Varying an antibody against a FeoA-like protein

The target is a ferrous iron transporter FeoA-like domain-containing protein from Bacteroidota.

Target sequence: MLRLSELIQGQKGMIRKIEDGPFAVQLMEMGFIIDKPVQVDHIAPFGDPIAVQIAGYVLSIRKADAAHVWVEL

Starting antibody Fv, numbered sequentially along each chain: VH: QVQLVQSGAEVKKPGASVKVSCKASGYTFTDYNINWMRQAPGQGLEWMGWIDPEYGYTKYADKFQGRVTFTLDTSISTAYMELSRLRSDDTAVYYCARIRRSLSSLDYWGQGTLVTVSS VL: DVVMTQSPLSLPVTLGQPASISCRSSQSLEEPPVVPDYHWYLQKPGQSPQLLIYKISNRFSGVPDRFSGSGSGTDFTLKISRVEAEDVGVYYCMQVLGPTSTFGQGTKLEIK

Computed backbone of the complex, before any changes:
Amino acid sequence: MLRLSELIQGQKGMIRKIEDGPFAVQLMEMGFIIDKPVQVDHIAPFGDPIAVQIAGYVLSIRKADAAHVWVEL
Amino acid sequence: QVQLVQSGAEVKKPGASVKVSCKASGYTFTDYNINWMRQAPGQGLEWMGWIDPEYGYTKYADKFQGRVTFTLDTSISTAYMELSRLRSDDTAVYYCARIRRSLSSLDYWGQGTLVTVSS
Amino acid sequence: DVVMTQSPLSLPVTLGQPASISCRSSQSLEEPPVVPDYHWYLQKPGQSPQLLIYKISNRFSGVPDRFSGSGSGTDFTLKISRVEAEDVGVYYCMQVLGPTSTFGQGTKLEIK
Repeated sequence: MLRLSELIQGQKGMIRKIEDGPFAVQLMEMGFIIDKPVQVDHIAPFGDPIAVQIAGYVLSIRKADAAHVWVEL
Repeated sequence: QVQLVQSGAEVKKPGASVKVSCKASGYTFTDYNINWMRQAPGQGLEWMGWIDPEYGYTKYADKFQGRVTFTLDTSISTAYMELSRLRSDDTAVYYCARIRRSLSSLDYWGQGTLVTVSS
Repeated sequence: DVVMTQSPLSLPVTLGQPASISCRSSQSLEEPPVVPDYHWYLQKPGQSPQLLIYKISNRFSGVPDRFSGSGSGTDFTLKISRVEAEDVGVYYCMQVLGPTSTFGQGTKLEIK
């Protein structure tokens, strides 16, 4: 498994785990749900934030926060 | 030649439902979410939510949760908004607009549909 | 809930003079893992809204270069370097935060 923050542009994964932390509930409310797909849409010019396709929309998320989401390719 | 063409004006009584259509042309329908907004007479724009024509995901603004339903007919590139249990303060012009997922902006809008709720 | 506050709500301007419209987000600063997007729209009299500026400062196709956008944090500004008669209408800012969009209350620009 990889952290979402480790995926490159265009990579798609299945969400397998969300680490406990101060933003875990907020991430789930944004659509980060176990066994749901996520895809990296693009990465900003300096590598952060990343834009991901999740739950039918595109979300810009900081890499530090994306690092708490684990995906299987 | 992107175009969103909405159904015509409606007059409804309180307690009824209304269904507004939004027919898209000039682009790949499944590449863009359809957002719905409304504007009461003399008032500002109010976001109602969106539907994803590729996967069927929906998001409803909290104010409309439980009263609004978004649906699709992808075979004719058409989105629908149905608002139930109408009240007089639901009188408004209703708009559809498309949003490219990566840009998050509403680049093309329908012409609007006036819904009047009166006894 | 995010509130987008525009200022001023009414903006009478002399033709040829500059105009400036502000938009402020009530977004909490405590724990935002998500980066919001900000856009500007114009609704001319009797018309549907049209996109002017997306993602703070990018002009949409066909928008004259007298329109510019700027801002950071929670404060954003739309500027018109020289107001023309065709610029009359109501200007709206919009925040997109995650799956949710919020409009400002609108600024009515008029020629005095």

All structures here, and each change's effect on binding, are computed rather than measured.

The first step, light Leu29Gln in CDR-L1, scores below the starting design, which remains the parent, the best design so far. The leucine has no stable contact with the target, and the variant cannot be placed on it reliably. Leucine may support the loop's shape in a way that polar glutamine cannot.

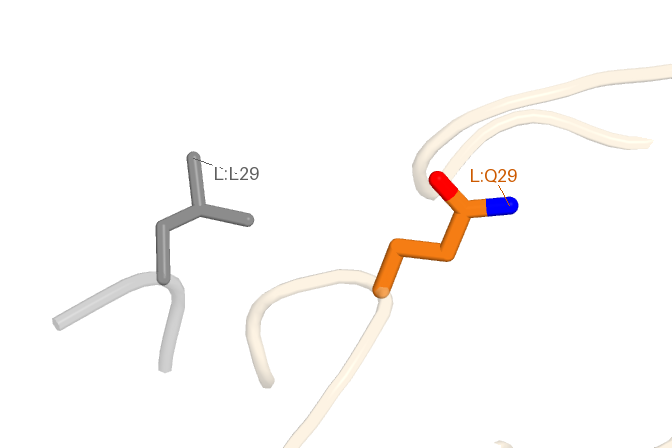
Light Leu29Gln laid onto the parent's pose, with no target residue near enough to draw; close-ups show old side chains in gray, new ones in orange and target residues in blue. In every panel, a dashed line is a polar contact in that particular model; the text goes by what most predictions agree on, which may be fewer bonds.

Light Val34Leu, in the same loop, is predicted to diminish binding. The valine rests against target Met30 and Leu59, while the leucine variant has no dependable bound model. Both residues are hydrophobic, so the patch probably prefers valine's shorter shape, and valine stays.

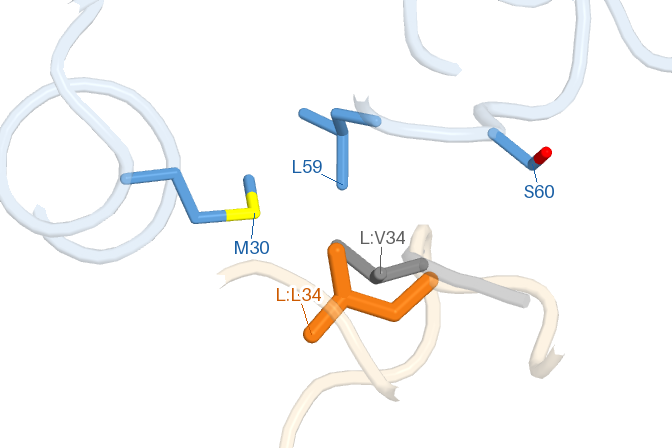
Light Val34Leu with target Met30, Leu59 and Ser60.

In CDR-H2, heavy Tyr55Glu scores above the parent and is carried forward. An aromatic ring gives way to a negative charge, but neither side chain holds a steady contact with the target, so the contacts do not explain the gain.

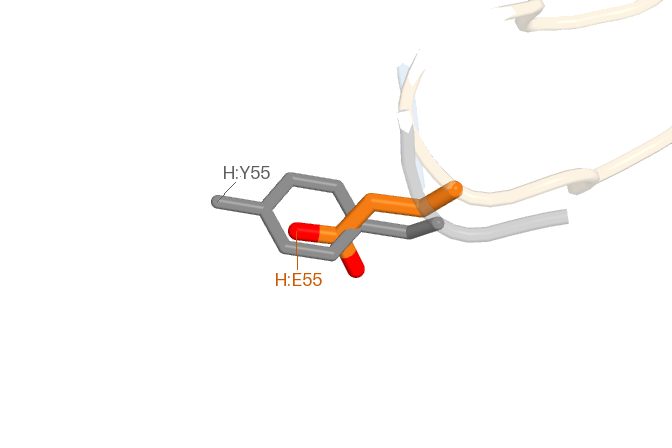
Heavy Tyr55Glu, with no target residue close enough to show.

Light Gly98Ile, in CDR-L3, scores far below the new parent and is dropped. The glycine only grazes target Met30, Tyr57 and Leu59, and with isoleucine the binding arrangement becomes uncertain. There may be no room for a branched side chain, or the loop may need a backbone shape that glycine adopts more easily.

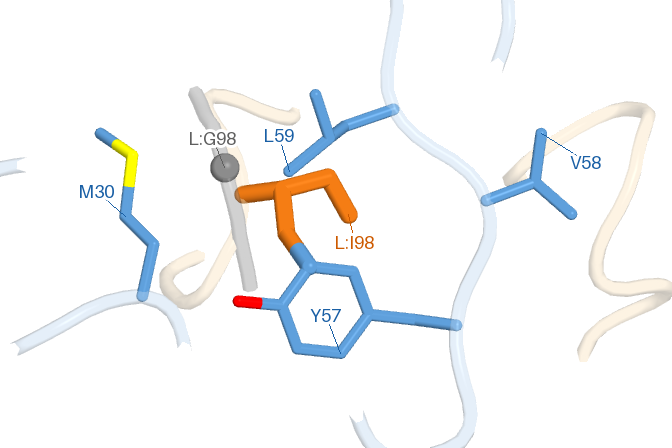
Light Gly98Ile with target Met30, Tyr57, Val58 and Leu59.

Next door, light Pro99Trp is predicted to diminish binding sharply. Proline's compact ring lies against target Met30 and Tyr57, whereas the tryptophan variant yields no trustworthy complex. Adding so much bulk while releasing proline's restraint on the backbone plausibly spoils the loop's fit. The parent stands.

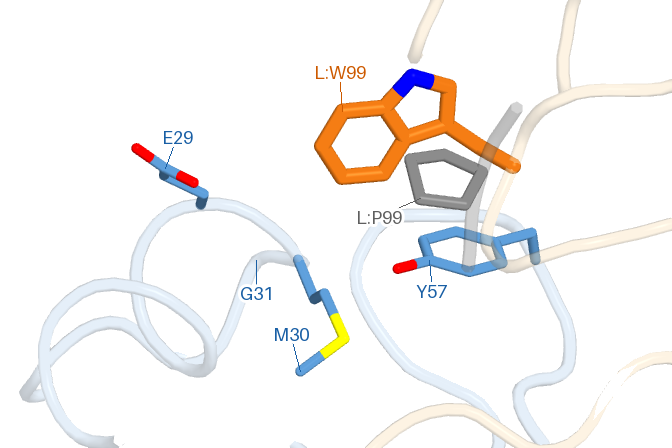
Light Pro99Trp with target Glu29, Met30, Gly31 and Tyr57.

With heavy Tyr57Arg, the design scores far below the parent. This CDR-H2 tyrosine covers target Ala55 and Gly56, and where the arginine would sit is unclear. Such small loop residues leave their backbone exposed, which probably suits a flat ring better than a flexible, charged chain. The tyrosine is kept.

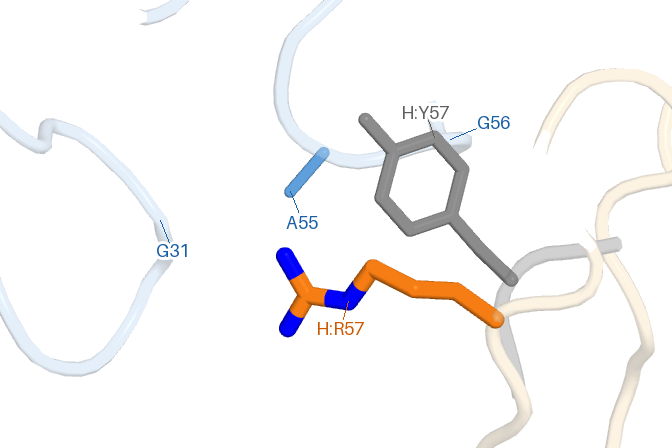
Heavy Tyr57Arg with target Gly31, Ala55 and Gly56.

The next step combines heavy Trp50Phe, light Glu31Trp and light Pro99Met, and it scores far below the parent. Beforehand, heavy Trp50 presses on target Gly56 and Tyr57, light Glu31 skims target Phe23 and Arg62, and light Pro99 meets target Met30 and Tyr57. Afterward, no convincing complex emerges. The smaller aromatic ring, the loss of an acid near an arginine and the loss of proline could each contribute, but their effects cannot be separated. None is retained.

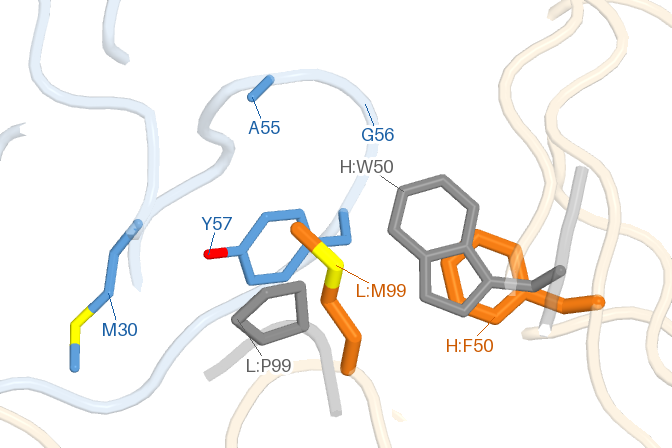
Light Pro99Met and heavy Trp50Phe with target Met30, Ala55, Gly56 and Tyr57.

Light Pro33Phe scores about level with the parent. In CDR-L1, the proline nestles among target Phe23, Gln26, Leu27 and Asp65. Phenylalanine trades the contact with target Phe23 for one with Ile61, and its backbone forms hydrogen bonds to target Asp65 and the backbone of Arg62. The gains and losses appear to cancel, and proline remains.

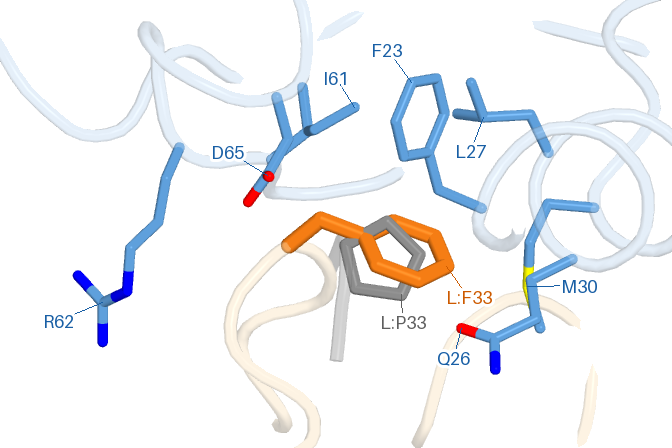
Light Pro33Phe with target Phe23, Gln26, Leu27, Ile61, Arg62 and Asp65.

In CDR-H3, heavy Arg101Ile is predicted to diminish binding. Arginine only brushes target Gly56 and Val58, while isoleucine settles against that valine, on a target strand. The closer hydrophobic contact apparently fails to replace something arginine offers, perhaps its charge or polar tip, and the change is set aside.

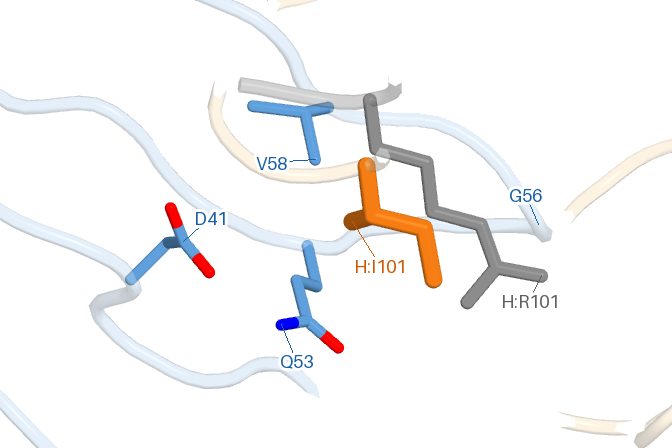
Heavy Arg101Ile with target Asp41, Gln53, Gly56 and Val58.

Heavy Tyr57Leu scores below the parent and is not adopted. It removes the ring lying over target Ala55 and Gly56, and leaves the modelled complex in doubt. The setback is smaller than with arginine, suggesting that a hydrophobic side chain does part of tyrosine's job without matching its broad face.

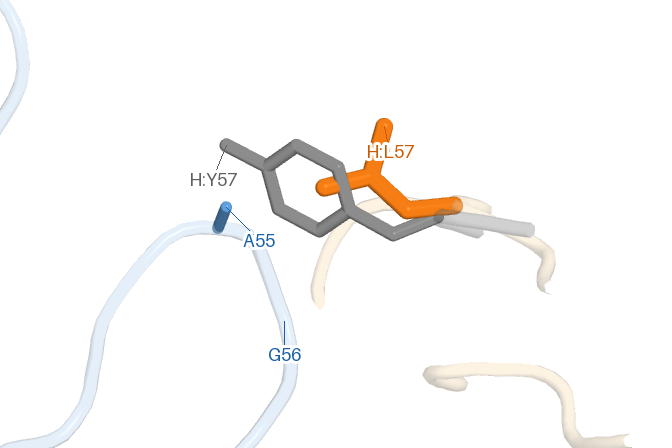
Heavy Tyr57Leu with target Ala55 and Gly56.

Together, heavy Tyr57Glu, light Val34Gln and light Gly98Ile are predicted to diminish binding greatly. Polar side chains replace those that cover target Ala55 and Gly56 and target Met30 and Leu59, and the new contacts cannot be read with confidence. Light Gly98Ile causes a large drop alone, so this step says little about the other two changes. The parent carries on.

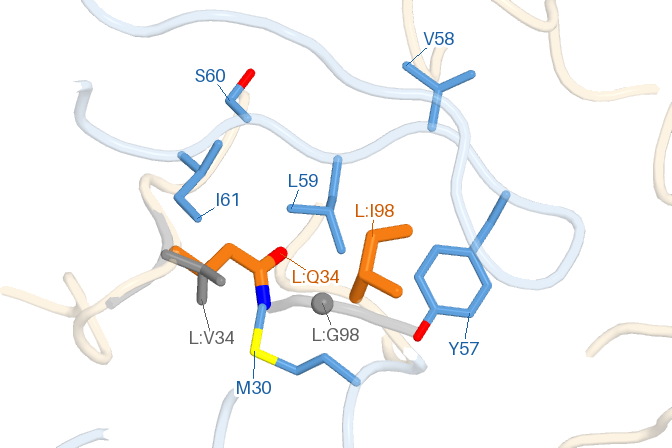
Light Val34Gln and Gly98Ile with target Met30 and Tyr57 through Ile61.

Heavy Arg101Trp scores below the parent. Where arginine makes glancing contact with target Gly56 and Val58, tryptophan lies against target Gln53 and Val58. Elsewhere, light Pro33 picks up target Met30 and Ile61. As with isoleucine, extra packing does not bring a better prediction, which points again to a preference for a charged or polar residue here. Arginine stays.

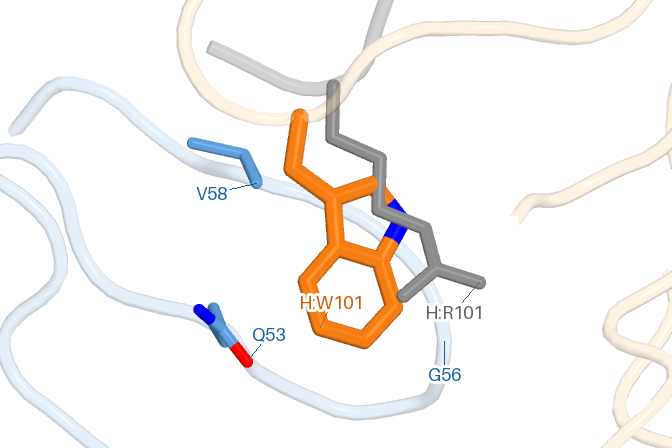
Heavy Arg101Trp with target Gln53, Gly56 and Val58.

Light Pro32Gly is predicted to boost binding greatly, and this variant becomes the parent. The proline makes only faint contact with target Phe23, Gln26, Arg62 and Asp65. Glycine forms a hydrogen bond from its backbone to target Arg62, although light Val35 stops packing against target Ser60. A likely reading is that exchanging the most constrained residue for the most flexible lets CDR-L1 turn its backbone toward the target's arginine.

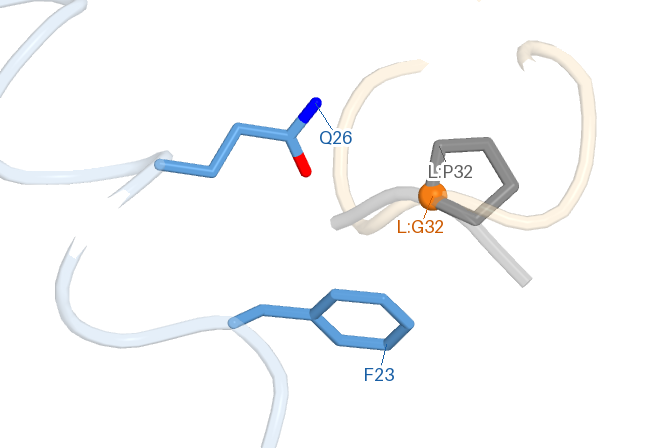
Light Pro32Gly with target Phe23 and Gln26.

Light Pro33Phe, tried on this new parent, scores far below it and is discarded. Both residues touch target Phe23, Gln26, Leu27 and Asp65. However, the proline now shares a backbone-to-backbone hydrogen bond with target Arg62, and phenylalanine lacks it, even as light Val35 regains its packing on target Ser60. The same change was neutral earlier, so it may be undoing the loop arrangement that the neighboring glycine allows.

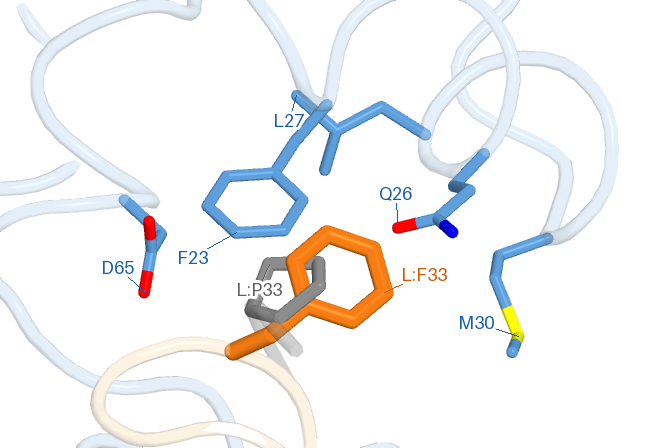
Light Pro33Phe with target Phe23, Gln26, Leu27, Met30 and Asp65.

A step joining heavy Asp52Asn, heavy Ser102His and light Leu97Tyr scores above the parent, and all three changes are carried forward. Heavy Asn52 keeps the aspartate's contact with target Gly56 and adds a hydrogen bond to its backbone, something an amide can donate and a charged carboxylate cannot. Heavy His102 gives up serine's hydrogen bond to target Asp41 and leans on target His42, while heavy Arg101 gains a salt bridge with that aspartate.

In CDR-L3, light Leu97 hardly reaches target Met30, but the longer tyrosine packs against it and hydrogen bonds to target Gln26. Light Pro99 meanwhile loses its contact with the methionine. Each change has a plausible benefit, and none can be credited alone.

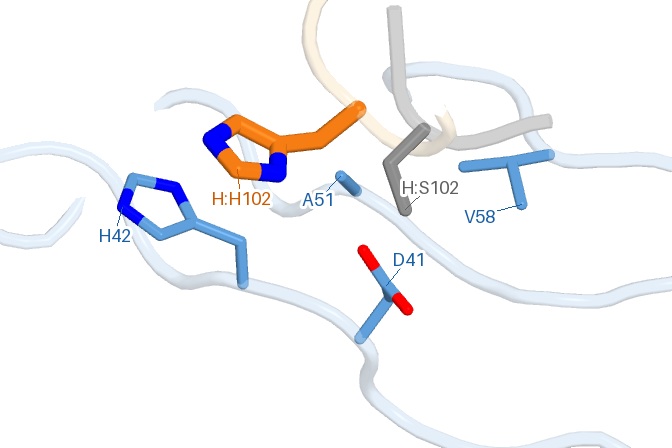
Heavy Ser102His with target Asp41, His42, Ala51 and Val58.

Light Pro99Phe is predicted to diminish binding. Proline now rests on target Tyr57 alone, and phenylalanine reaches target Met30 as well, so lost packing is not the explanation. Taken with the tryptophan and methionine variants, this suggests that proline's small size or fixed backbone is what matters. It is retained.

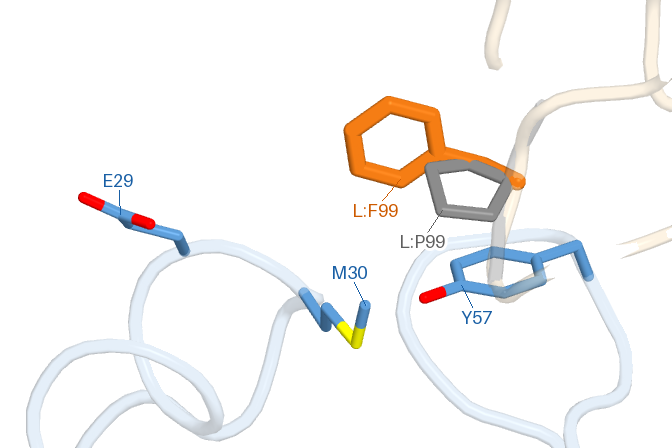
Light Pro99Phe with target Glu29, Met30 and Tyr57.

Heavy His102Arg leaves predicted binding essentially unchanged. Histidine's contact with target His42 is exchanged for packing and a salt bridge with target Asp41, and light Pro99 recovers target Met30. These seem to be comparable ways of engaging the same strand, and the parent keeps histidine.

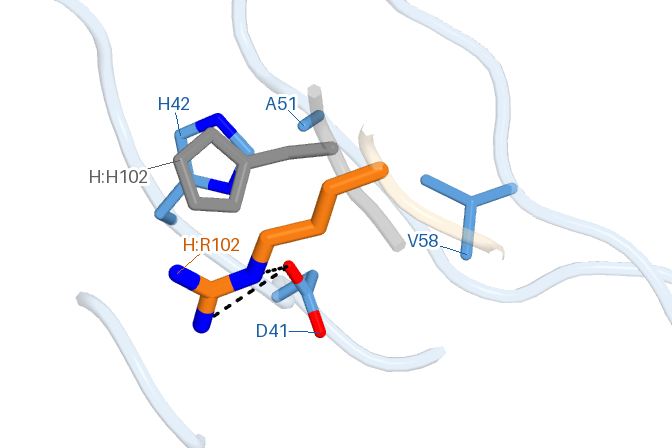
Heavy His102Arg with target Asp41, His42, Ala51 and Val58.

Light Gly32Lys scores below the parent, so glycine stays. Lysine preserves this position's backbone hydrogen bond to target Arg62, but light Leu29 and Glu30 lose theirs. A side chain here may restrict how the loop wraps around the arginine, as proline seemed to, and the like charges may also repel.

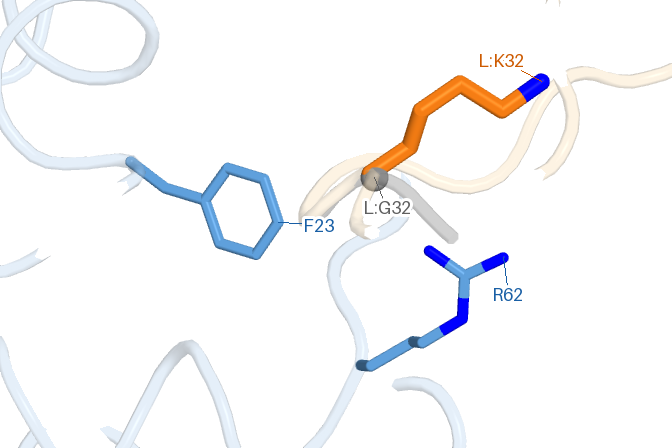
Light Gly32Lys with target Phe23 and Arg62.

The best design overall carries heavy Asp52Asn, Tyr55Glu and Ser102His with light Pro32Gly and Leu97Tyr. It scores far above the start, and its interface is predicted with confidence.

Final sequence: VH: QVQLVQSGAEVKKPGASVKVSCKASGYTFTDYNINWMRQAPGQGLEWMGWINPEEGYTKYADKFQGRVTFTLDTSISTAYMELSRLRSDDTAVYYCARIRRHLSSLDYWGQGTLVTVSS VL: DVVMTQSPLSLPVTLGQPASISCRSSQSLEEGPVVPDYHWYLQKPGQSPQLLIYKISNRFSGVPDRFSGSGSGTDFTLKISRVEAEDVGVYYCMQVYGPTSTFGQGTKLEIK

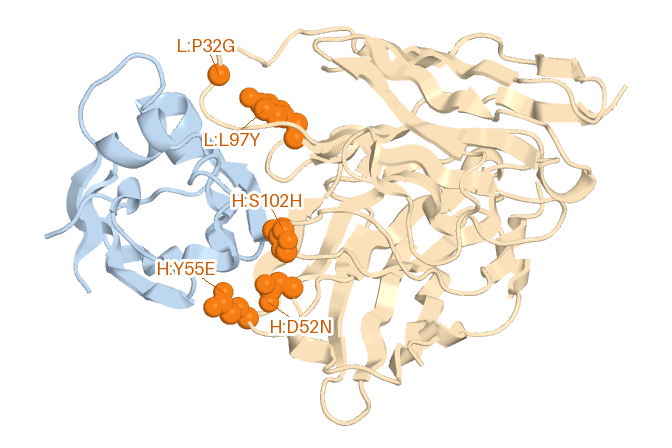
The whole final complex, with the target in pale blue, the binder in pale orange and side chains that differ from the start as orange spheres.

Against this target, the predictions favor a CDR-L1 that offers its backbone to target Arg62, through light Leu29, Glu30, Gly32 and Pro33. Flexible glycine at light 32 followed by proline at light 33 is the preferred pairing. Compact hydrophobic residues continue the contact, with light Val34 on target Met30 and Leu59, and light Val35 on target Pro49 and Arg62 while its backbone pairs with target Ser60. In CDR-L3, they favor glycine at light 98 and proline at light 99, beside target Tyr57. Tyrosine at light 97 belongs to the best combination, reaching target Gln26 and Met30.

On the heavy chain, the favored design surrounds target Gly56 with the aromatic rings of heavy Trp50 and Tyr57, and bonds to its backbone through the amides of heavy Asn33 and Asn52. Arginine at heavy 101 suits target Asp41 and Gln53, and either histidine or arginine serves at heavy 102. Glutamate is preferred to tyrosine at heavy 55, without a direct contact to say why.

The predictions argue against enlarging light 34, 98 or 99, putting glutamine at light 29, disturbing the glycine and proline pair in CDR-L1, removing the ring at heavy 57, or making heavy 101 hydrophobic. Added bulk often brings more contact without better predicted binding, and loop shape and well-placed polar groups appear to count for more.